Client: The target is a DUF2203 family protein from Chloroflexota, and the site is a mostly helical surface beside a short strand.

Target sequence: METRYFSVEEANELLADIEPLMERLLERRTKVVESRQQIYQLLAAGNSDFGGPAASELAQDFMVIERLARKIRSHGCIIKDLNNGLVDFLSKRDGREIYLCWRYGEPRVEFFHELHMGFKGRQHI

Starting minibinder, 69 residues: NKREREAELIEKALLILAKEFKKRGVDPEEFSENILEILLDEYYDEDDPEDRKYYEKILKKVKKLIKKQ

Here is the predicted structure of the unmutated complex.
């Protein structure tokens, strides 16, 4: 399988498909995070009967999150930080490999970083 | 200490979820890192080597427990 490189234009075109998927993923993640406190409190109290409907619902939520993540990845991008909705697209700049970088909530792909850098090291295109 | 207590709670939660995944015919190992990333969000710094090592230790332990169930 050949390595795919994205132009800024290609990455921006994919946001129409990726953004709604990431929105649904992060909404479901918020639901999970709210449930997490209740689960930890029950477990911290000792012998809780956690395993019925609450555990089933949480497992289903993780399955939805994973399905959405796979759909996003199917476009050829990388989910770099699932919790913050951070997506990287492999690209080239001046003959070297870089990642185009988009975070959920940003209106377009406008940043890049070196392969070994992350969000904090990103630069404006 | 606080980190060890958190690890025990996370292990228990993951084991319970693993049982639910098994009921649904899903291999929990396929989801383990995403699950831990979400469950550990406020307690885990991916850039901290100690947190990374500790996280991977929890994951390995949970995978063993899942296989026994």
């Amino acid at each position: 399988m050949e390595t795919r490189y994205f132009s800024v234009e290609e990455a921006n075109e994919l946001l129409a498909d990726i953004e709604p998927l990431m929105e649904r993923l992060l909404e479901r993640r918020t639901k999970v995070v709210e449930s997490r406190q209740q689960i930890y409190q029950l477990l911290a109290a000792g012998n809780s009967d956690f395993g019925g409907p609450a555990a089933s619902e949480l497992a289903q939520d993780f399955m939805v999150i994973e399905r959405l993540a796979r759909k996003i990845r199917s476009h050829g991008c990388i989910i770099k930080d699932l919790n913050n909705g951070l997506v990287d697209f492999l690209s080239k700049r001046d003959g070297r490999e870089i990642y185009l970088c988009w975070r959920y909530g940003e209106p377009r792909v406008e940043f890049f970083h070196e392969l070994h850098m992350g969000f904090k090291g990103r630069q404006h295109i | 200490n606080k980190r060890e207590r958190e690890a025990e709670l996370i292990e228990k939660a993951l084991l319970i979820l693993a049982k639910e995944f098994k009921k649904r015919g899903v291999d929990p190992e396929e989801f383990s890192e995403n699950i831990l990333e979400i469950l550990l969000d406020e307690y885990y710094d991916e850039d901290d080597p100690e947190d990374r090592k500790y996280y991977e230790k929890i994951l390995k332990k949970v995978k063993k427990l899942i296989k026994k169930q």

Consultant: All structures and outcomes here come from computation, not experiment. Each mutant builds on the current lead, the best design so far. Changes are in the binder, and the residues they contact belong to the target.

Client: What do L9R, L17Y and I38K do?

Consultant: In the binder's first helix, L9 touches L43 and A44, and L17 touches L58, A59 and F62. In its second, I38 nestles among R29, F62, I65 and L82. The mutant is predicted to bind far worse. No reliable complex emerges, possibly because charged or polar groups enter largely hydrophobic patches.

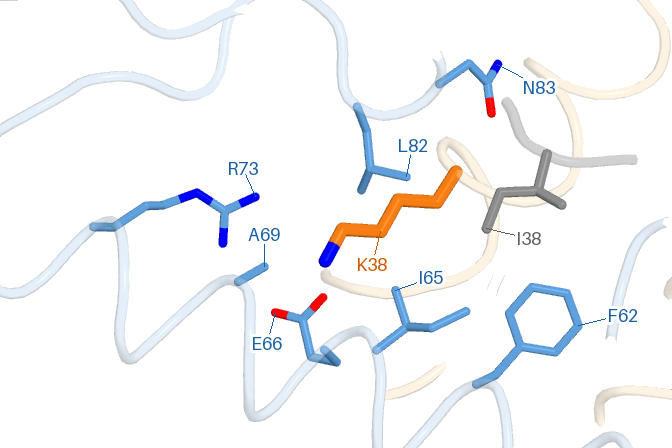
I38K is overlaid on the earlier pose near target F62, I65 and L82, with the old side chain gray, the new orange and target residues blue. Throughout, dashed lines are the polar contacts of just the one model drawn; some don't hold up in repeat predictions, and the text doesn't count them.

Client: How about E30N, L40Q and D41Q?

Consultant: E30 grazes E66, L40 grazes R36, and loop residue D41 forms a salt bridge with R29 and a hydrogen bond with N83. The predicted effect is negative. Q40 has no steady partner, and Q41 hydrogen-bonds to R29, perhaps a poor substitute for pairing opposite charges.

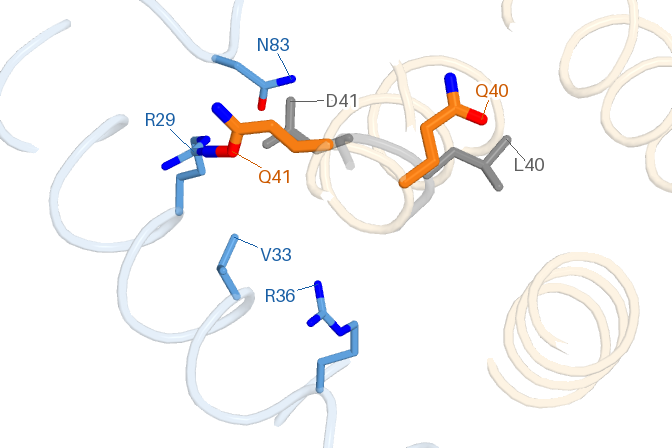
D41Q and L40Q appear with target R29, R36 and N83.

Client: And F21M with E37I?

Consultant: F21 rests against A59, F62 and M63, while E37 hydrogen-bonds to the L82 backbone near acidic D81. This pair is predicted to diminish binding. That bond disappears and M21 only brushes A59 and F62, so thinner packing may contribute.

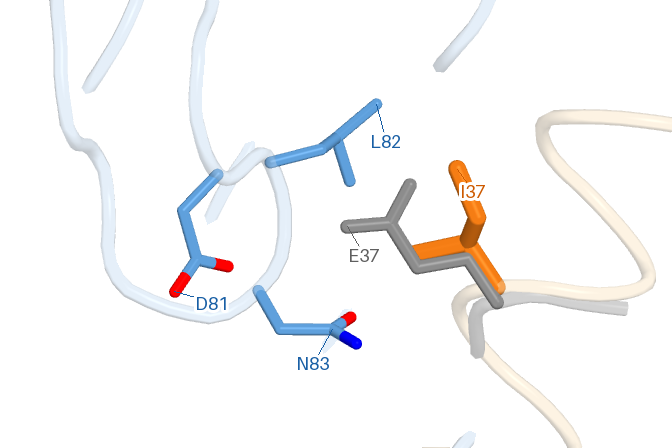
E37I is shown beside target D81, L82 and N83.

Client: What happens with I16A, E20M and E37M?

Consultant: I16 meets F50, E20 lies against A55 and S56, and E37 bonds to the L82 backbone. The predicted effect is strongly negative. The binder has no dependable placement; reduced cover for target F50 is one possible cause.

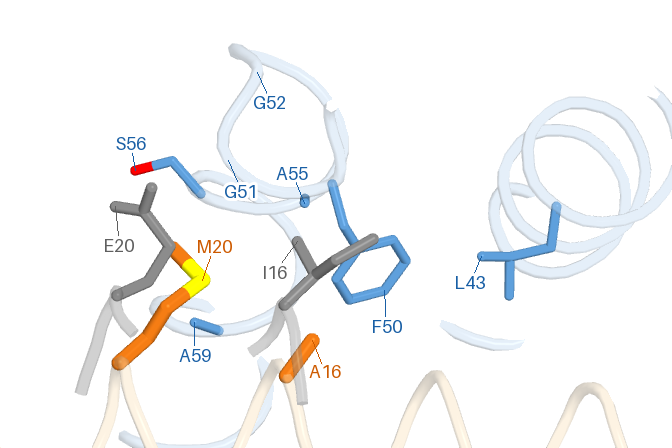
E20M and I16A appear near target F50, A55 and S56.

Client: What about F31L and L40A?

Consultant: In the second helix, F31 leans on E66, and L40 hardly reaches R36. This mutant is predicted to bind better and becomes the current lead. L31 still meets E66 and A40 has no stable contact, so the contacts leave the gain unexplained.

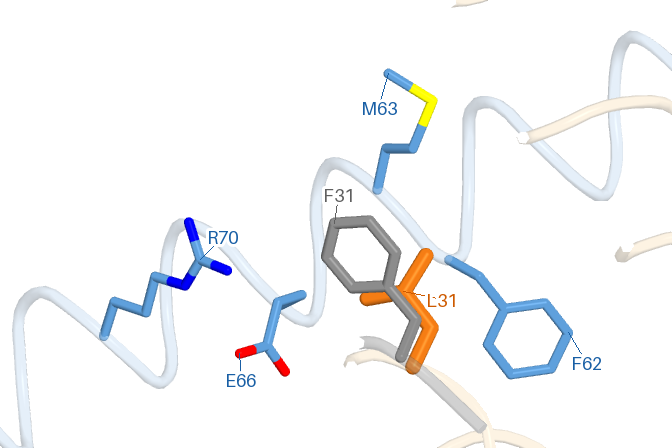
F31L is shown with target F62, M63, E66 and R70.

Client: How do E30L and E42L fare?

Consultant: In the current lead, E30 forms a salt bridge with R70, and E42 with R36. The changes are predicted to diminish binding greatly. L30 touches E66 and R70, and L42 touches V33 and R36, but neither balances an arginine's charge. That may matter, as may the backbone hydrogen bonds lost at binder I38 and L39.

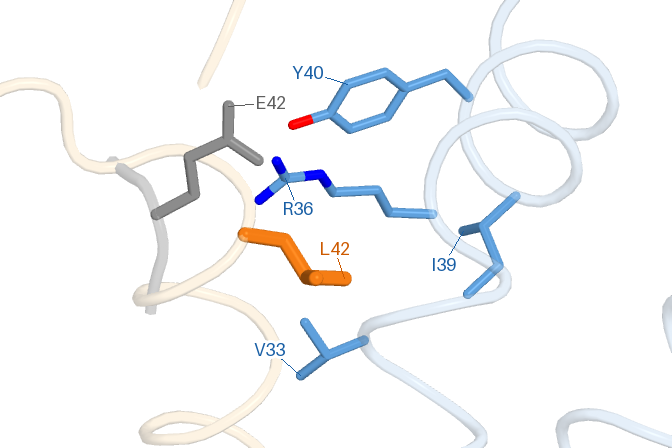
E42L appears near target V33 and R36, with the old binder overlaid on the new pose.

Client: And F21A, D41Y and Y43F?

Consultant: F21 covers A59, F62 and M63, D41 pairs with R29, and Y43 touches Y40. The mutant is predicted to bind worse. A21 and F43 make only glancing contacts, while Y41 rests on N83. Lost packing and the missing salt bridge are both plausible causes.

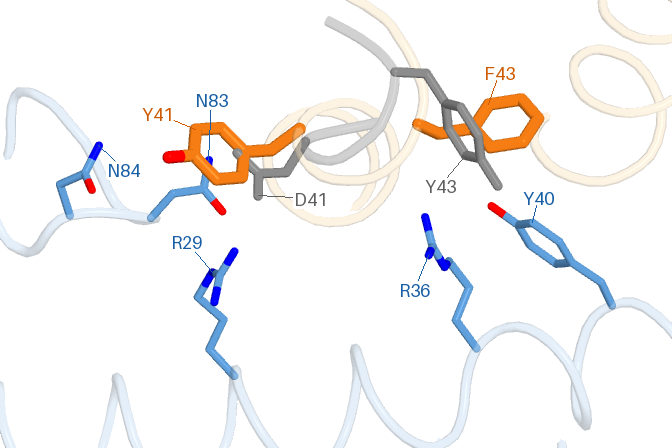
D41Y and Y43F are drawn with target R29, R36, Y40 and N83.

Client: What follows from L9Q and E42Y?

Consultant: L9 sits against Y40, L43 and A44, and E42 pairs with R36. The predicted effect is negative, and large. Y42 lies on V33 and R36, while Q9 only skims its patch, suggesting that a polar amide replaces leucine poorly there.

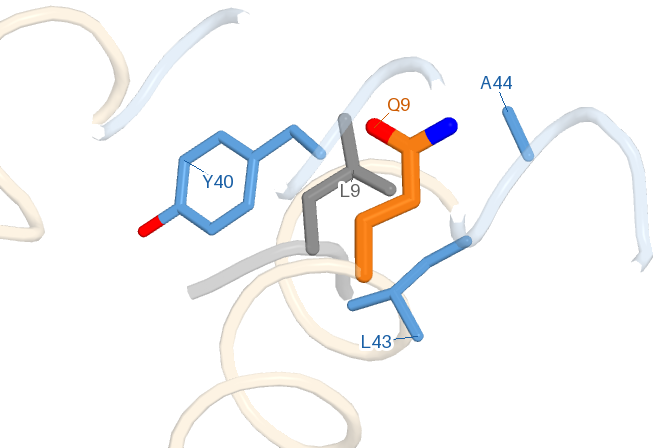
L9Q is shown beside target Y40, L43 and A44.

Client: What about I38Y, L39G and E46I?

Consultant: I38 sits among R29, F62, I65 and L82, L39 touches R36 and F62, and E46 lies near D81. This combination is predicted to bind far worse. Its placement is uncertain; tyrosine may crowd the pocket, while glycine removes packing and may loosen the helix.

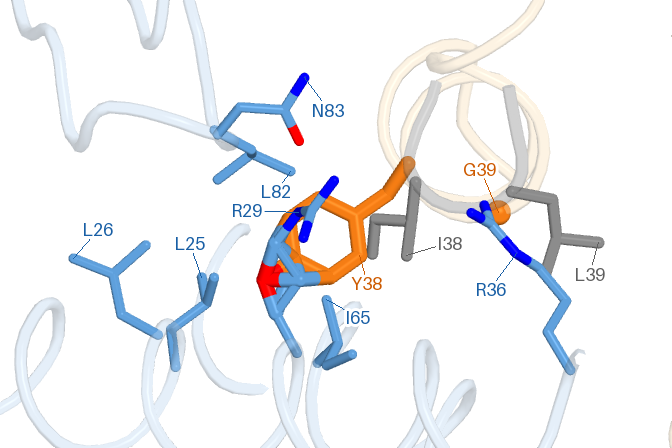
I38Y and L39G appear with target R29, R36, I65 and L82.

Client: And L17F with E30Q?

Consultant: L17 contacts L58, A59 and F62, and E30 pairs with R70. Together they are predicted to diminish binding sharply. F17 keeps those neighbors and adds I39, while Q30 touches R70 without a salt bridge. The ring may fit awkwardly, or the lost charge may matter.

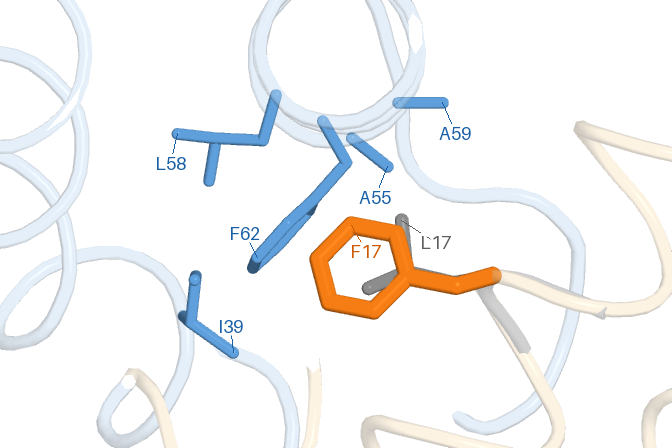
L17F is drawn among target I39, L58, A59 and F62.

Client: What do L9Y, I16Q and E42I do?

Consultant: L9 meets Y40, L43 and A44, I16 meets F50, and E42 pairs with R36. The mutant is predicted to bind much worse. No trustworthy arrangement results, perhaps because added bulk and polarity disrupt the first helix's hydrophobic face.

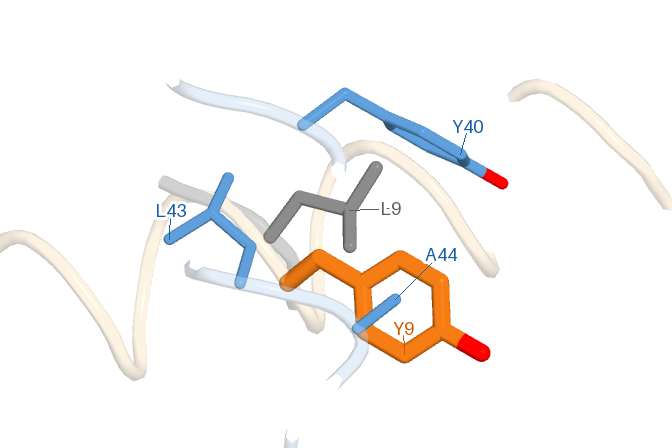
L9Y appears beside target Y40, L43 and A44.

Client: How about A13I, F21Y and I38L?

Consultant: A13 grazes L43, F21 covers A59, F62 and M63, and I38 supplements its packing with a backbone hydrogen bond to R36. Here the predicted effect is negative. I13 reaches I39, Y40 and L43, but Y21 loses F62, L38 loses that bond, and binder D41 loses its R29 salt bridge. These losses may outweigh the added packing.

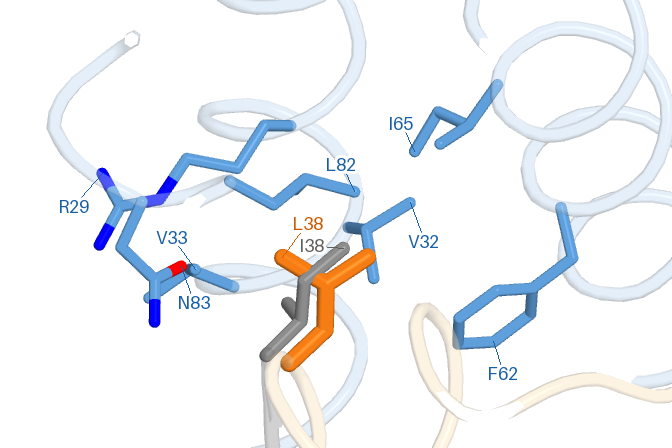
I38L is shown among target R29, F62, I65 and L82.

Client: And A13L, E37L and E42Q?

Consultant: A13 skims L43, E37 bonds to the L82 backbone, and E42 pairs with R36. Predicted binding is about the same, so the current lead stays. L13 reaches I39, L43, F50 and L58, possibly offsetting the lost hydrogen bond and salt bridge.

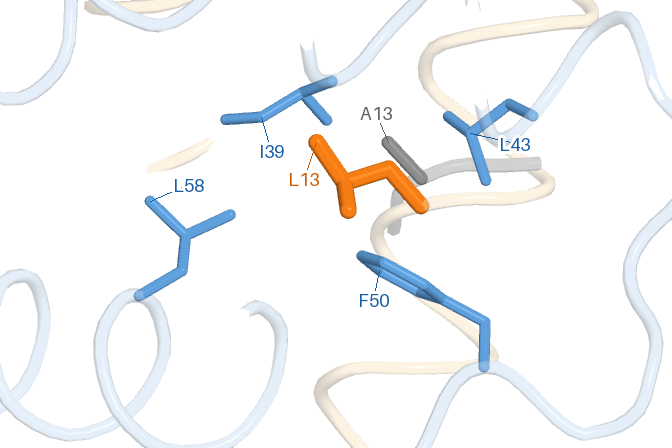
A13L appears with target I39, L43, F50 and L58.

Client: What happens with L17A and Y43W?

Consultant: L17 lies against L58, A59 and F62, and Y43 against Y40. The pair is predicted to diminish binding severely. A17 merely brushes A59, probably leaving a hydrophobic gap, and W43 finds no lasting partner.

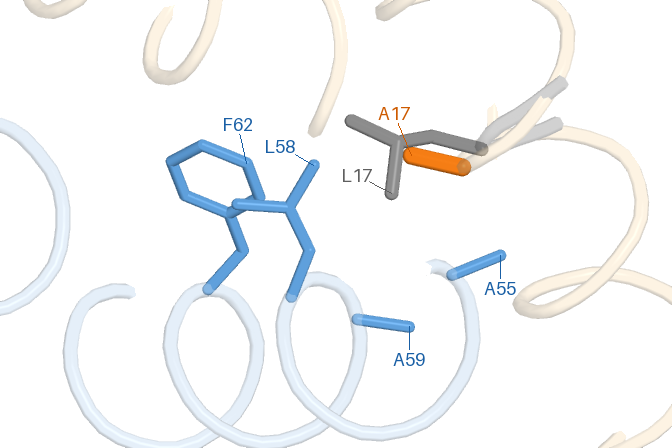
L17A is drawn near target L58, A59 and F62.

Client: What about E46T and D47E?

Consultant: In the binder's loop, E46 sits near like-charged D81, and D47 forms a salt bridge with K120. The predicted effect is roughly neutral, and the current lead stands. Neither new residue holds a contact, so reduced repulsion may cancel lost attraction.

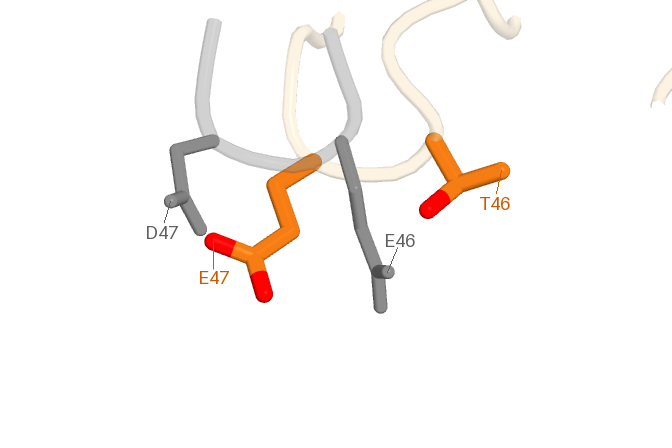
D47E and E46T appear with the old binder overlaid on the new pose and no target residue close enough to draw.

Client: And I10L, N34T and E46K?

Consultant: I10 grazes Y40, N34 hydrogen-bonds to E66 and touches L82, and E46 lies near D81. This mutant is predicted to bind far better and becomes the current lead. L10 still grazes Y40, and T34 keeps the E66 bond. K46 hydrogen-bonds to the K80 backbone, while binder D47 gains a salt bridge with K80. Better charge matching plausibly helps, though no change is isolated.

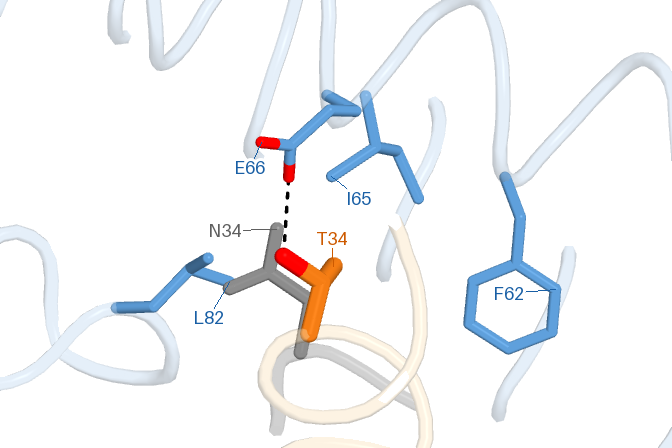
N34T is shown with target F62, I65, E66 and L82.

Client: Which design is best overall?

Consultant: The one carrying I10L, F31L, N34T, L40A and E46K, predicted to bind far better than the start, with a confidently modelled interface: NKREREAELLEKALLILAKEFKKRGVDPEELSETILEILADEYYDKDDPEDRKYYEKILKKVKKLIKKQ

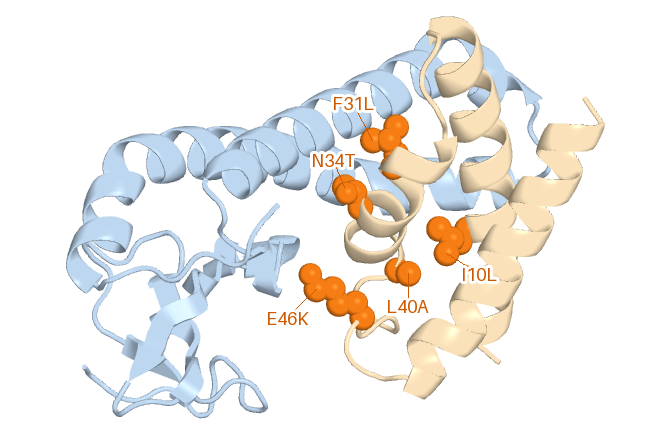
The final complex shows the target in pale blue and the binder in pale orange, with side chains that differ from the start as orange spheres.

Client: What does this target want from a binder?

Consultant: Changes come in groups, so individual preferences are inferred. The predictions favor aliphatic side chains at binder L9, I16 and L17, facing target L43, F50 and L58 respectively, and at binder I38 and L39 around target F62. They also favor keeping binder F21 against target A59 and M63.

Around that core, they favor acids at binder 30 and 41 for target R70 and R29, a hydrogen-bonding residue at binder 34 for target E66, and binder K46 and D47 beside target K80. They disfavor making the core polar, shrinking it, putting rings at binder 9, 17 or 38, or removing the charges at binder 30 and 41.